A glutamate lies at one end of a largely hydrophobic stretch of helix on ComFB, the late competence development protein from Tissierellales that is the target here. The binder is a nanobody of 120 residues, numbered sequentially along the chain. Nothing is measured in a lab: every structure and every outcome is a computed prediction.

Target sequence: MTKNYMEILVKNALNEIIDKYDICKCDKCKKDIMAIALNNLPPKYFLSSNDESEKTSFLLDRQIKISVLAKVIEAIEIFTSKKNLAL

Starting nanobody: QVQLQESGGGLVQAGGSLRLSCAASGSFFILLYGGWYRQAPGKQRELVAAIYIAGSAEYANSVKGRFTISRDNAANTVYLQMNSLKPEDTAVYYCNVEVINLRLRIYDYWGQGTQVTVSS

Predicted starting complex, target first:
Amino acid sequence: MTKNYMEILVKNALNEIIDKYDICKCDKCKKDIMAIALNNLPPKYFLSSNDESEKTSFLLDRQIKISVLAKVIEAIEIFTSKKNLAL
Amino acid sequence: QVQLQESGGGLVQAGGSLRLSCAASGSFFILLYGGWYRQAPGKQRELVAAIYIAGSAEYANSVKGRFTISRDNAANTVYLQMNSLKPEDTAVYYCNVEVINLRLRIYDYWGQGTQVTVSS
Repeated sequence: MTKNYMEILVKNALNEIIDKYDICKCDKCKKDIMAIALNNLPPKYFLSSNDESEKTSFLLDRQIKISVLAKVIEAIEIFTSKKNLAL
Repeated sequence: QVQLQESGGGLVQAGGSLRLSCAASGSFFILLYGGWYRQAPGKQRELVAAIYIAGSAEYANSVKGRFTISRDNAANTVYLQMNSLKPEDTAVYYCNVEVINLRLRIYDYWGQGTQVTVSS
């Protein structure tokens, strides 16, 4: 199965930052936040010919990680705005 | 470490316009919040406008409809467009930002201030 490696970065970033926010942290809420973030990030797929080191380099790239973290934080703010309106 | 560069202040006639800029420079940070505060002589510093990472903005009542805050995420820069300026807008304007780094540390930074003077 083809895998979007951006999902790994988004999940890791969300799990690292989510406790700084007073929001719902259940699996459904996390999936919604991840969907918002992923919809605003380019997907990343690797060909079968790509070396495994290319996957590691992508996942450890500090510029990519900061971009992902920014989109996760934006997604949290969007999610809480929608949740606040529902109250 | 993040450094702020403020620009765009100066002397302007009442009814005129100015655009303030606050550029944040550094490596591997996210600008969570950007805001402008002002302080006139003998007065306390007051919030003028603030903008958050997703784009929502807040304004002091005295500037609503005249001032617009915006941000350019690629440039890590916050802007304050000030229209229909009045003598009571005369103050030193300070940029304030909140940033987060990859280690998830949150820091506040303040600009050095830029003078805005509105003559009658």

That glutamate is the target's E77. Nearby, I66, L69, A70 and I73 form the hydrophobic stretch, with R62, Q63 and K65 at its other end and E16, I17 and K20 on another helix. Each mutant is compared with the baseline, the best design so far. Substitutions are always in the nanobody.

## Position 100

Assume I to V at position 100 is introduced. Is binding predicted to drop? Yes, sharply. The nanobody's I100, in CDR3, only grazes the target's I17 and I73, yet with valine the complex can no longer be placed reliably. Such light contacts do not explain the loss; isoleucine may help shape the loop.

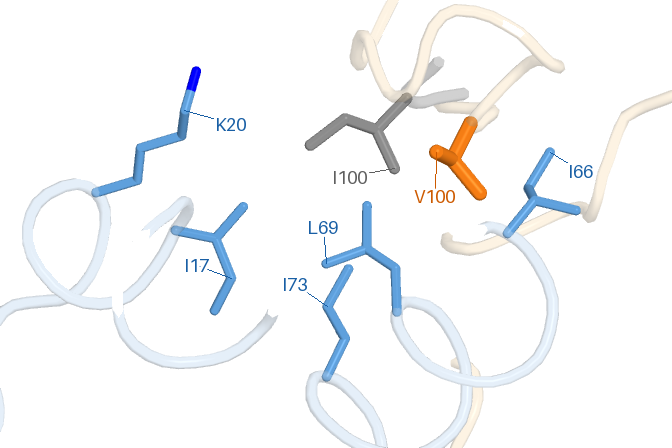
I to V at position 100 beside the target's I17, L69 and I73, with the old side chain gray, the new one orange and target residues blue. In every panel, a dashed line is a polar contact in that particular model; a bond that most other predictions lack is treated as absent in the text.

## Positions 53 and 100

Do I to N at position 53 and I to M at position 100 leave predicted binding about equal? No, it is far weaker. I53, in CDR2, rests against the target's I73 and E74, and the mutant has no dependable pose. Polar asparagine may suit that surface poorly, but either substitution could be responsible.

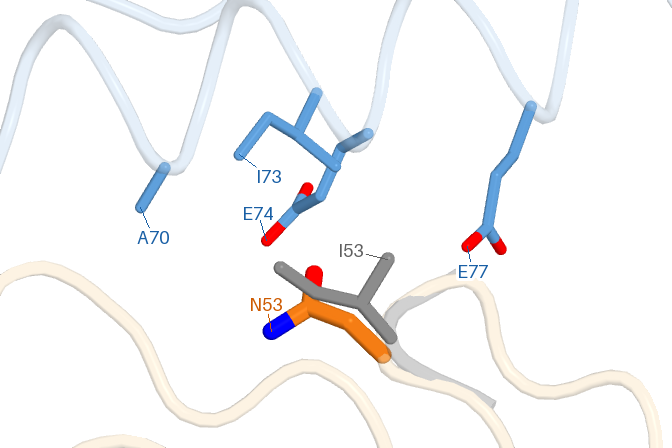
I to N at position 53, laid onto the earlier design's pose, near the target's I73, E74 and E77.

## Positions 28 and 100

Would F to R at position 28 with I to L at position 100 be worth keeping? No, predicted binding falls steeply, and the pose is uncertain. F28, in CDR1, lies against the target's R62 and Q63, so arginine could meet a like charge. The change at position 100 is an equally plausible cause.

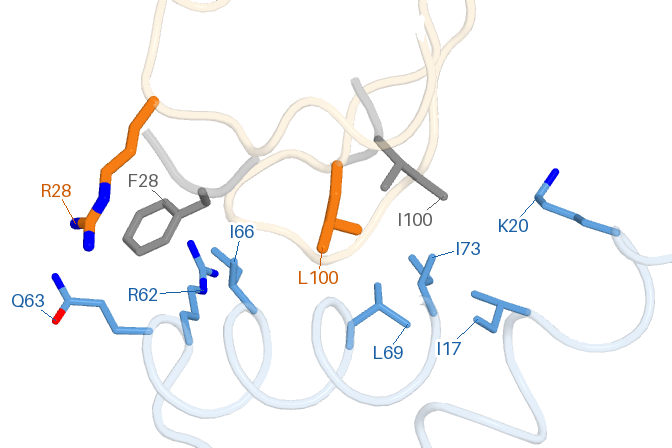
F to R at position 28 and I to L at position 100, with the target's I17, R62, Q63 and I73.

## Position 28

Does F to I at position 28 give better predicted affinity? No, poorer. Isoleucine keeps the target's R62 and gains I66 but gives up Q63. Branching close to the backbone, it may cover this patch less well than the ring.

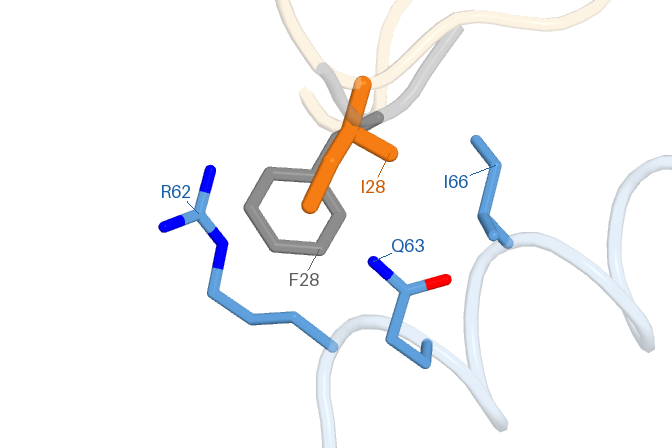
F to I at position 28, facing the target's R62, Q63 and I66.

## Positions 28 and 53

Suppose F to L at position 28 comes with I to L at position 53. Is binding predicted to drop? No, it rises, and this mutant becomes the baseline. L28 reaches the target's I66 while holding R62 and Q63. L53 retains I73 and E74, adding A70 and a backbone hydrogen bond to E77. Both appear to fit more fully, so neither gets sole credit.

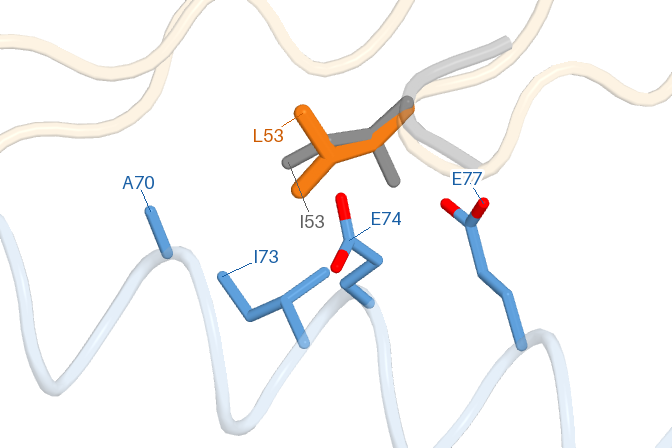
I to L at position 53, with the target's A70, I73, E74 and E77.

## Positions 28 and 52

Is a mutant with L to D at position 28 and Y to R at position 52 predicted to match the baseline? Yes, roughly, and it is not adopted. D28 merely brushes the target's R62, Q63 and I66, where leucine sits snugly. R52 forms a salt bridge with the target's E77, which tyrosine hardly reaches. A loss and a gain may cancel.

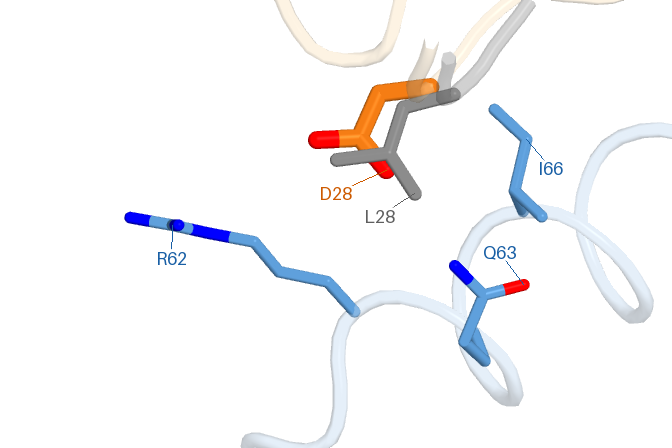
L to D at position 28, near the target's R62, Q63 and I66.

## Position 102

Would L to F at position 102 be worth adopting? No, predicted binding declines. L102, in CDR3, nestles against the target's R62, K65 and I66; phenylalanine keeps only R62. The ring seems to unsettle its surroundings: the nanobody's L28 loses I66, its L104 loses I17, and its R103 comes near the similarly charged R62.

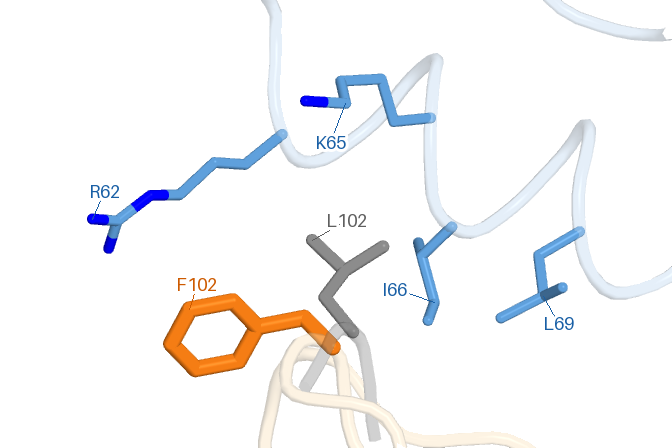
L to F at position 102, beside the target's R62, K65 and I66.

## Positions 30 and 54

Do I to P at position 30 and A to R at position 54 improve predicted affinity? No, it is far poorer, with no trustworthy pose. I30 covers the target's I66, L69 and A70, while A54 lies against E74 and E77 and hydrogen-bonds to E77 through its backbone. Proline could distort CDR1 or arginine could crowd the helix; the pair leaves this unresolved.

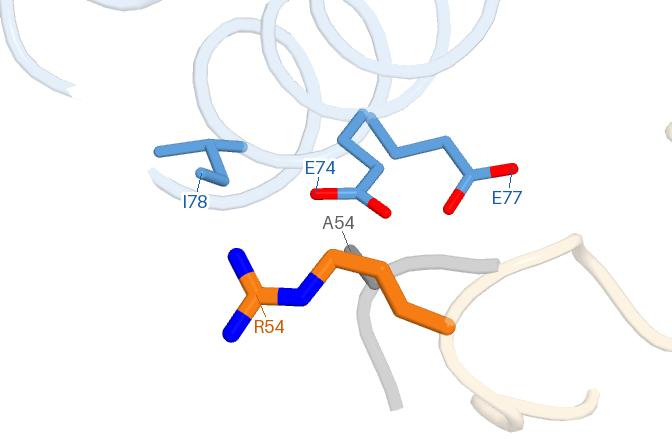
A to R at position 54, near the target's E74, E77 and I78.

## Position 102

With L to Q at position 102, is binding predicted to drop? Yes, greatly. Glutamine loses the target's K65 and only skims R62 and I66, and the nanobody's L28 slips off I66. Taken with phenylalanine, this suggests a need for a medium-sized nonpolar group against I66 and the hydrocarbon stems of R62 and K65.

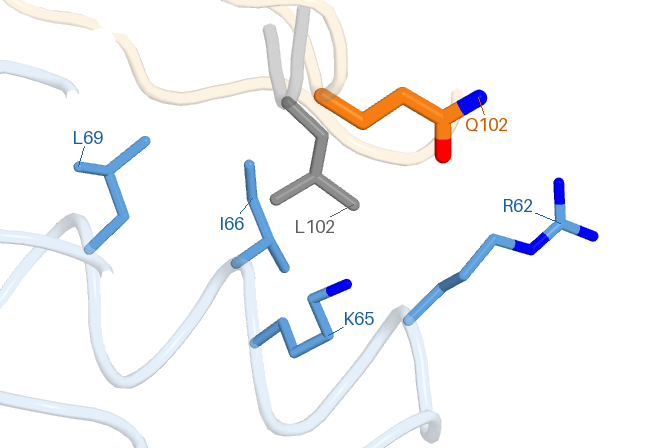
L to Q at position 102, with the target's R62, K65 and I66.

## Position 30

Does I to V at position 30 leave predicted binding about equal? No, it improves, making this the baseline. Valine meets the same target residues, I66, L69 and A70, so the contacts do not explain the gain. A smaller side chain may settle more easily against the helix.

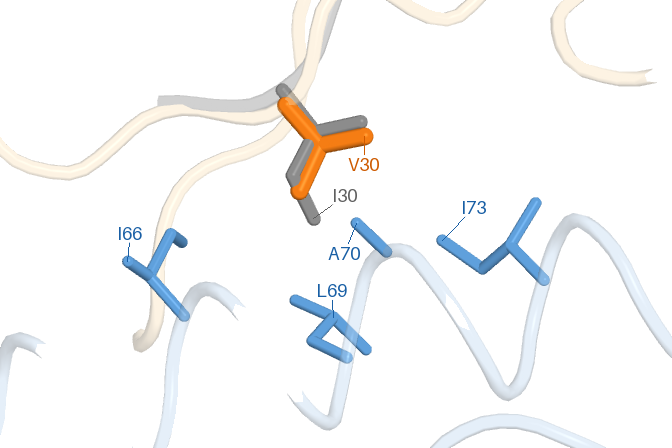
I to V at position 30, facing the target's I66, L69 and A70.

## Position 106

Is I to T at position 106 worth keeping? Not especially; predicted binding barely changes, and isoleucine stays. It has only a glancing contact with the target's K20, and threonine has no lasting one, suggesting a peripheral position.

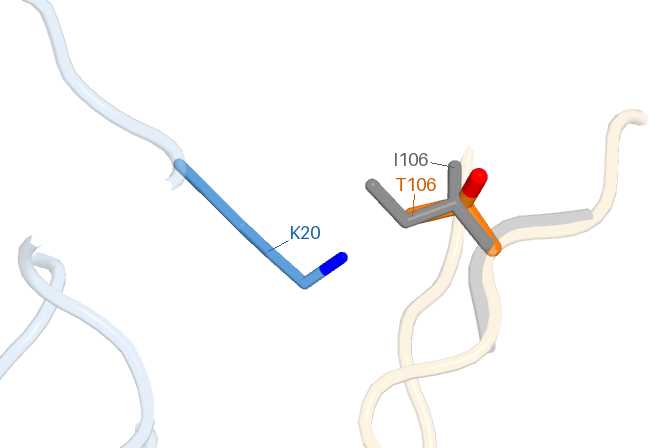
I to T at position 106, near the target's K20.

## Position 101

Does N to D at position 101 raise predicted affinity? No, it is about equal, so asparagine remains. Both side chains scarcely meet the target's I66 and L69, probably too loosely for the added charge to matter.

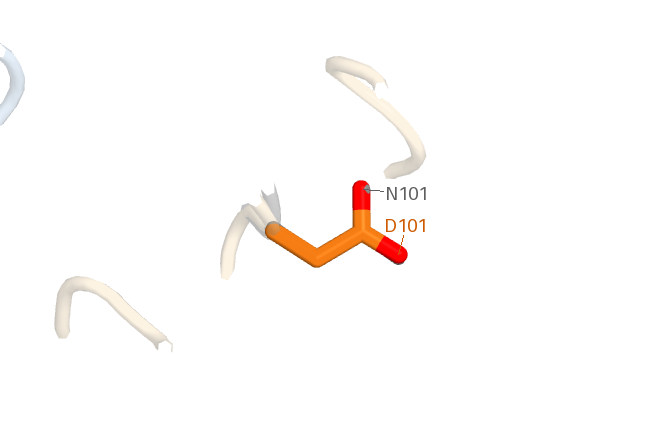
N to D at position 101, with no target residue close enough to be drawn.

## Position 28

Assume L to D at position 28 is made alone. Is binding predicted to drop? Yes. Aspartate forms a salt bridge with the target's R62 but surrenders leucine's packing on Q63 and I66. The charge pair apparently cannot repay that lost coverage.

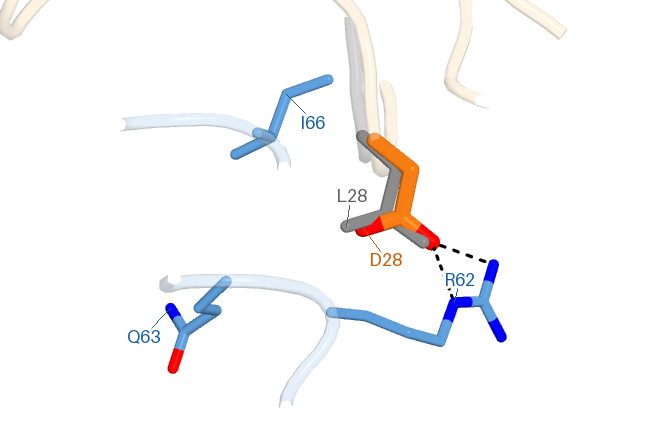
L to D at position 28, with the target's R62, Q63 and I66.

## Position 100

Is I to L at position 100, by itself, predicted to match the baseline? No, it falls far short. Isoleucine lightly touches the target's I17, I66, L69 and I73, whereas leucine presses on L69 alone. Since valine also fares badly, as does the mutant carrying methionine, isoleucine's exact shape probably matters more than hydrophobicity.

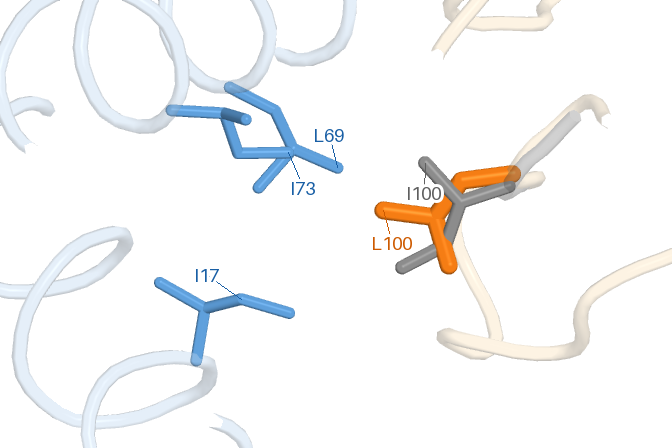
I to L at position 100, beside the target's I17, L69 and I73.

## Position 52

Would Y to R at position 52 be worth keeping alone? Yes, predicted binding improves, and it joins the baseline. Like tyrosine, arginine only grazes the target's E77 here, without the salt bridge seen earlier. The contacts leave the gain unexplained, though attraction to the nearby acid is plausible.

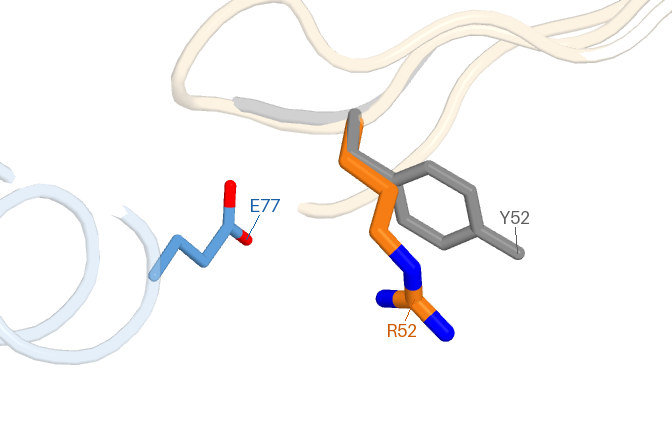
Y to R at position 52, near the target's E77.

## Position 54

Does A to K at position 54 give better predicted affinity? No, poorer. Lysine preserves alanine's packing and backbone hydrogen bond with the target's E77 and adds I78, but the nanobody's L53 loses its own bond to E77. A long side chain may nudge CDR2 out of place, in keeping with the arginine mutant.

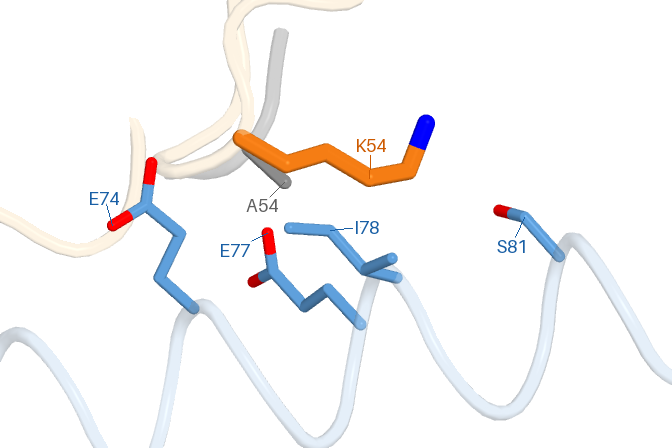
A to K at position 54, with the target's E74, E77 and I78.

## Positions 29 and 32

Given F to Y at position 29 and L to I at position 32, is binding predicted to drop? No, it stays level, and neither is carried forward. Position 29 still skims the target's I66, and position 32 still rests on I73. The nanobody's I100 gains K20 while its L28 loses I66, perhaps an even trade.

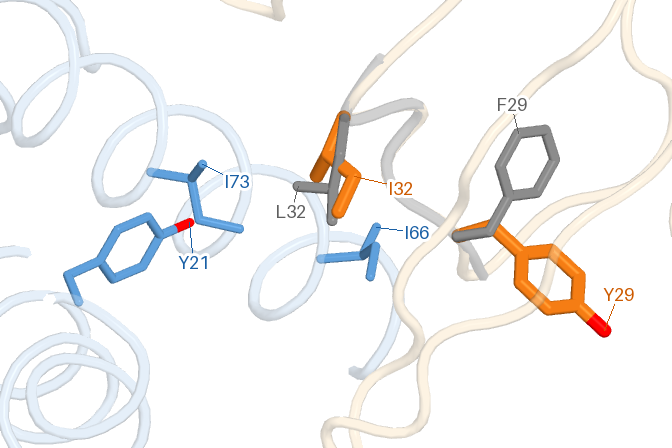
F to Y at position 29 and L to I at position 32, with the target's Y21, I66 and I73.

## Position 53

Does L to D at position 53 leave predicted binding about equal? No, it is much weaker. Aspartate retains the target's I73 and E74 and the backbone bond to E77, but loses A70 and brings negative charge close to both glutamates. Repulsion and lost nonpolar packing likely combine.

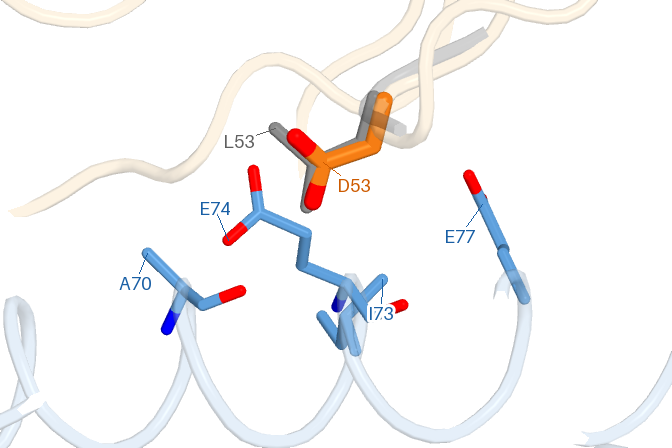
D in place of L at position 53, among the target's A70, I73, E74 and E77.

## Position 104

Would L to I at position 104 be worth adopting? Not especially; predicted binding hardly moves, and leucine stays. Both pack against the target's E16, I17 and L69, with isoleucine exchanging a backbone hydrogen bond to K20 for packing against it. Either shape seems to fit.

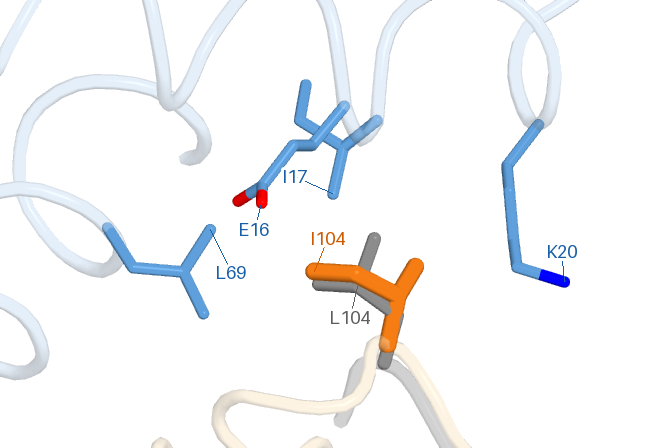
L to I at position 104, facing the target's E16, I17, K20 and L69.

## The resulting design

The best design carries F to L at position 28, I to V at position 30, Y to R at position 52 and I to L at position 53. It is predicted to bind far better than the start, with a confidently modelled interface.

Final nanobody: QVQLQESGGGLVQAGGSLRLSCAASGSLFVLLYGGWYRQAPGKQRELVAAIRLAGSAEYANSVKGRFTISRDNAANTVYLQMNSLKPEDTAVYYCNVEVINLRLRIYDYWGQGTQVTVSS

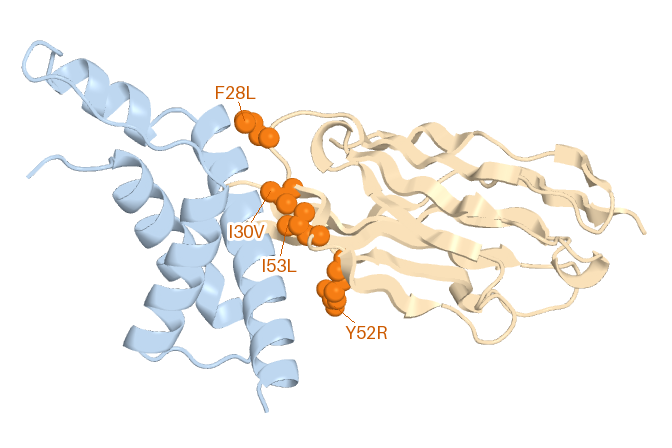
The whole final complex, with the target pale blue, the nanobody pale orange and side chains that differ from the start as orange spheres.

What does this target want from a binder? The predictions favor compact aliphatic side chains along its helix: the nanobody's L28 and L102 around R62 and I66, V30 over I66, L69 and A70, and L32 and L53 at I73. Leucine or isoleucine serves at position 104, toward I17 and L69. Near the target's E77, they favor arginine at position 52, alanine at 54, and backbone hydrogen bonds from 53 and 54.

They disfavor replacing the nanobody's I100, however light its contacts look, as well as aspartate at 28 or 53, a long side chain at 54, and an aromatic or polar one at 102. Positions 101 and 106, and 29 and 32 together, tolerate the modest substitutions tried.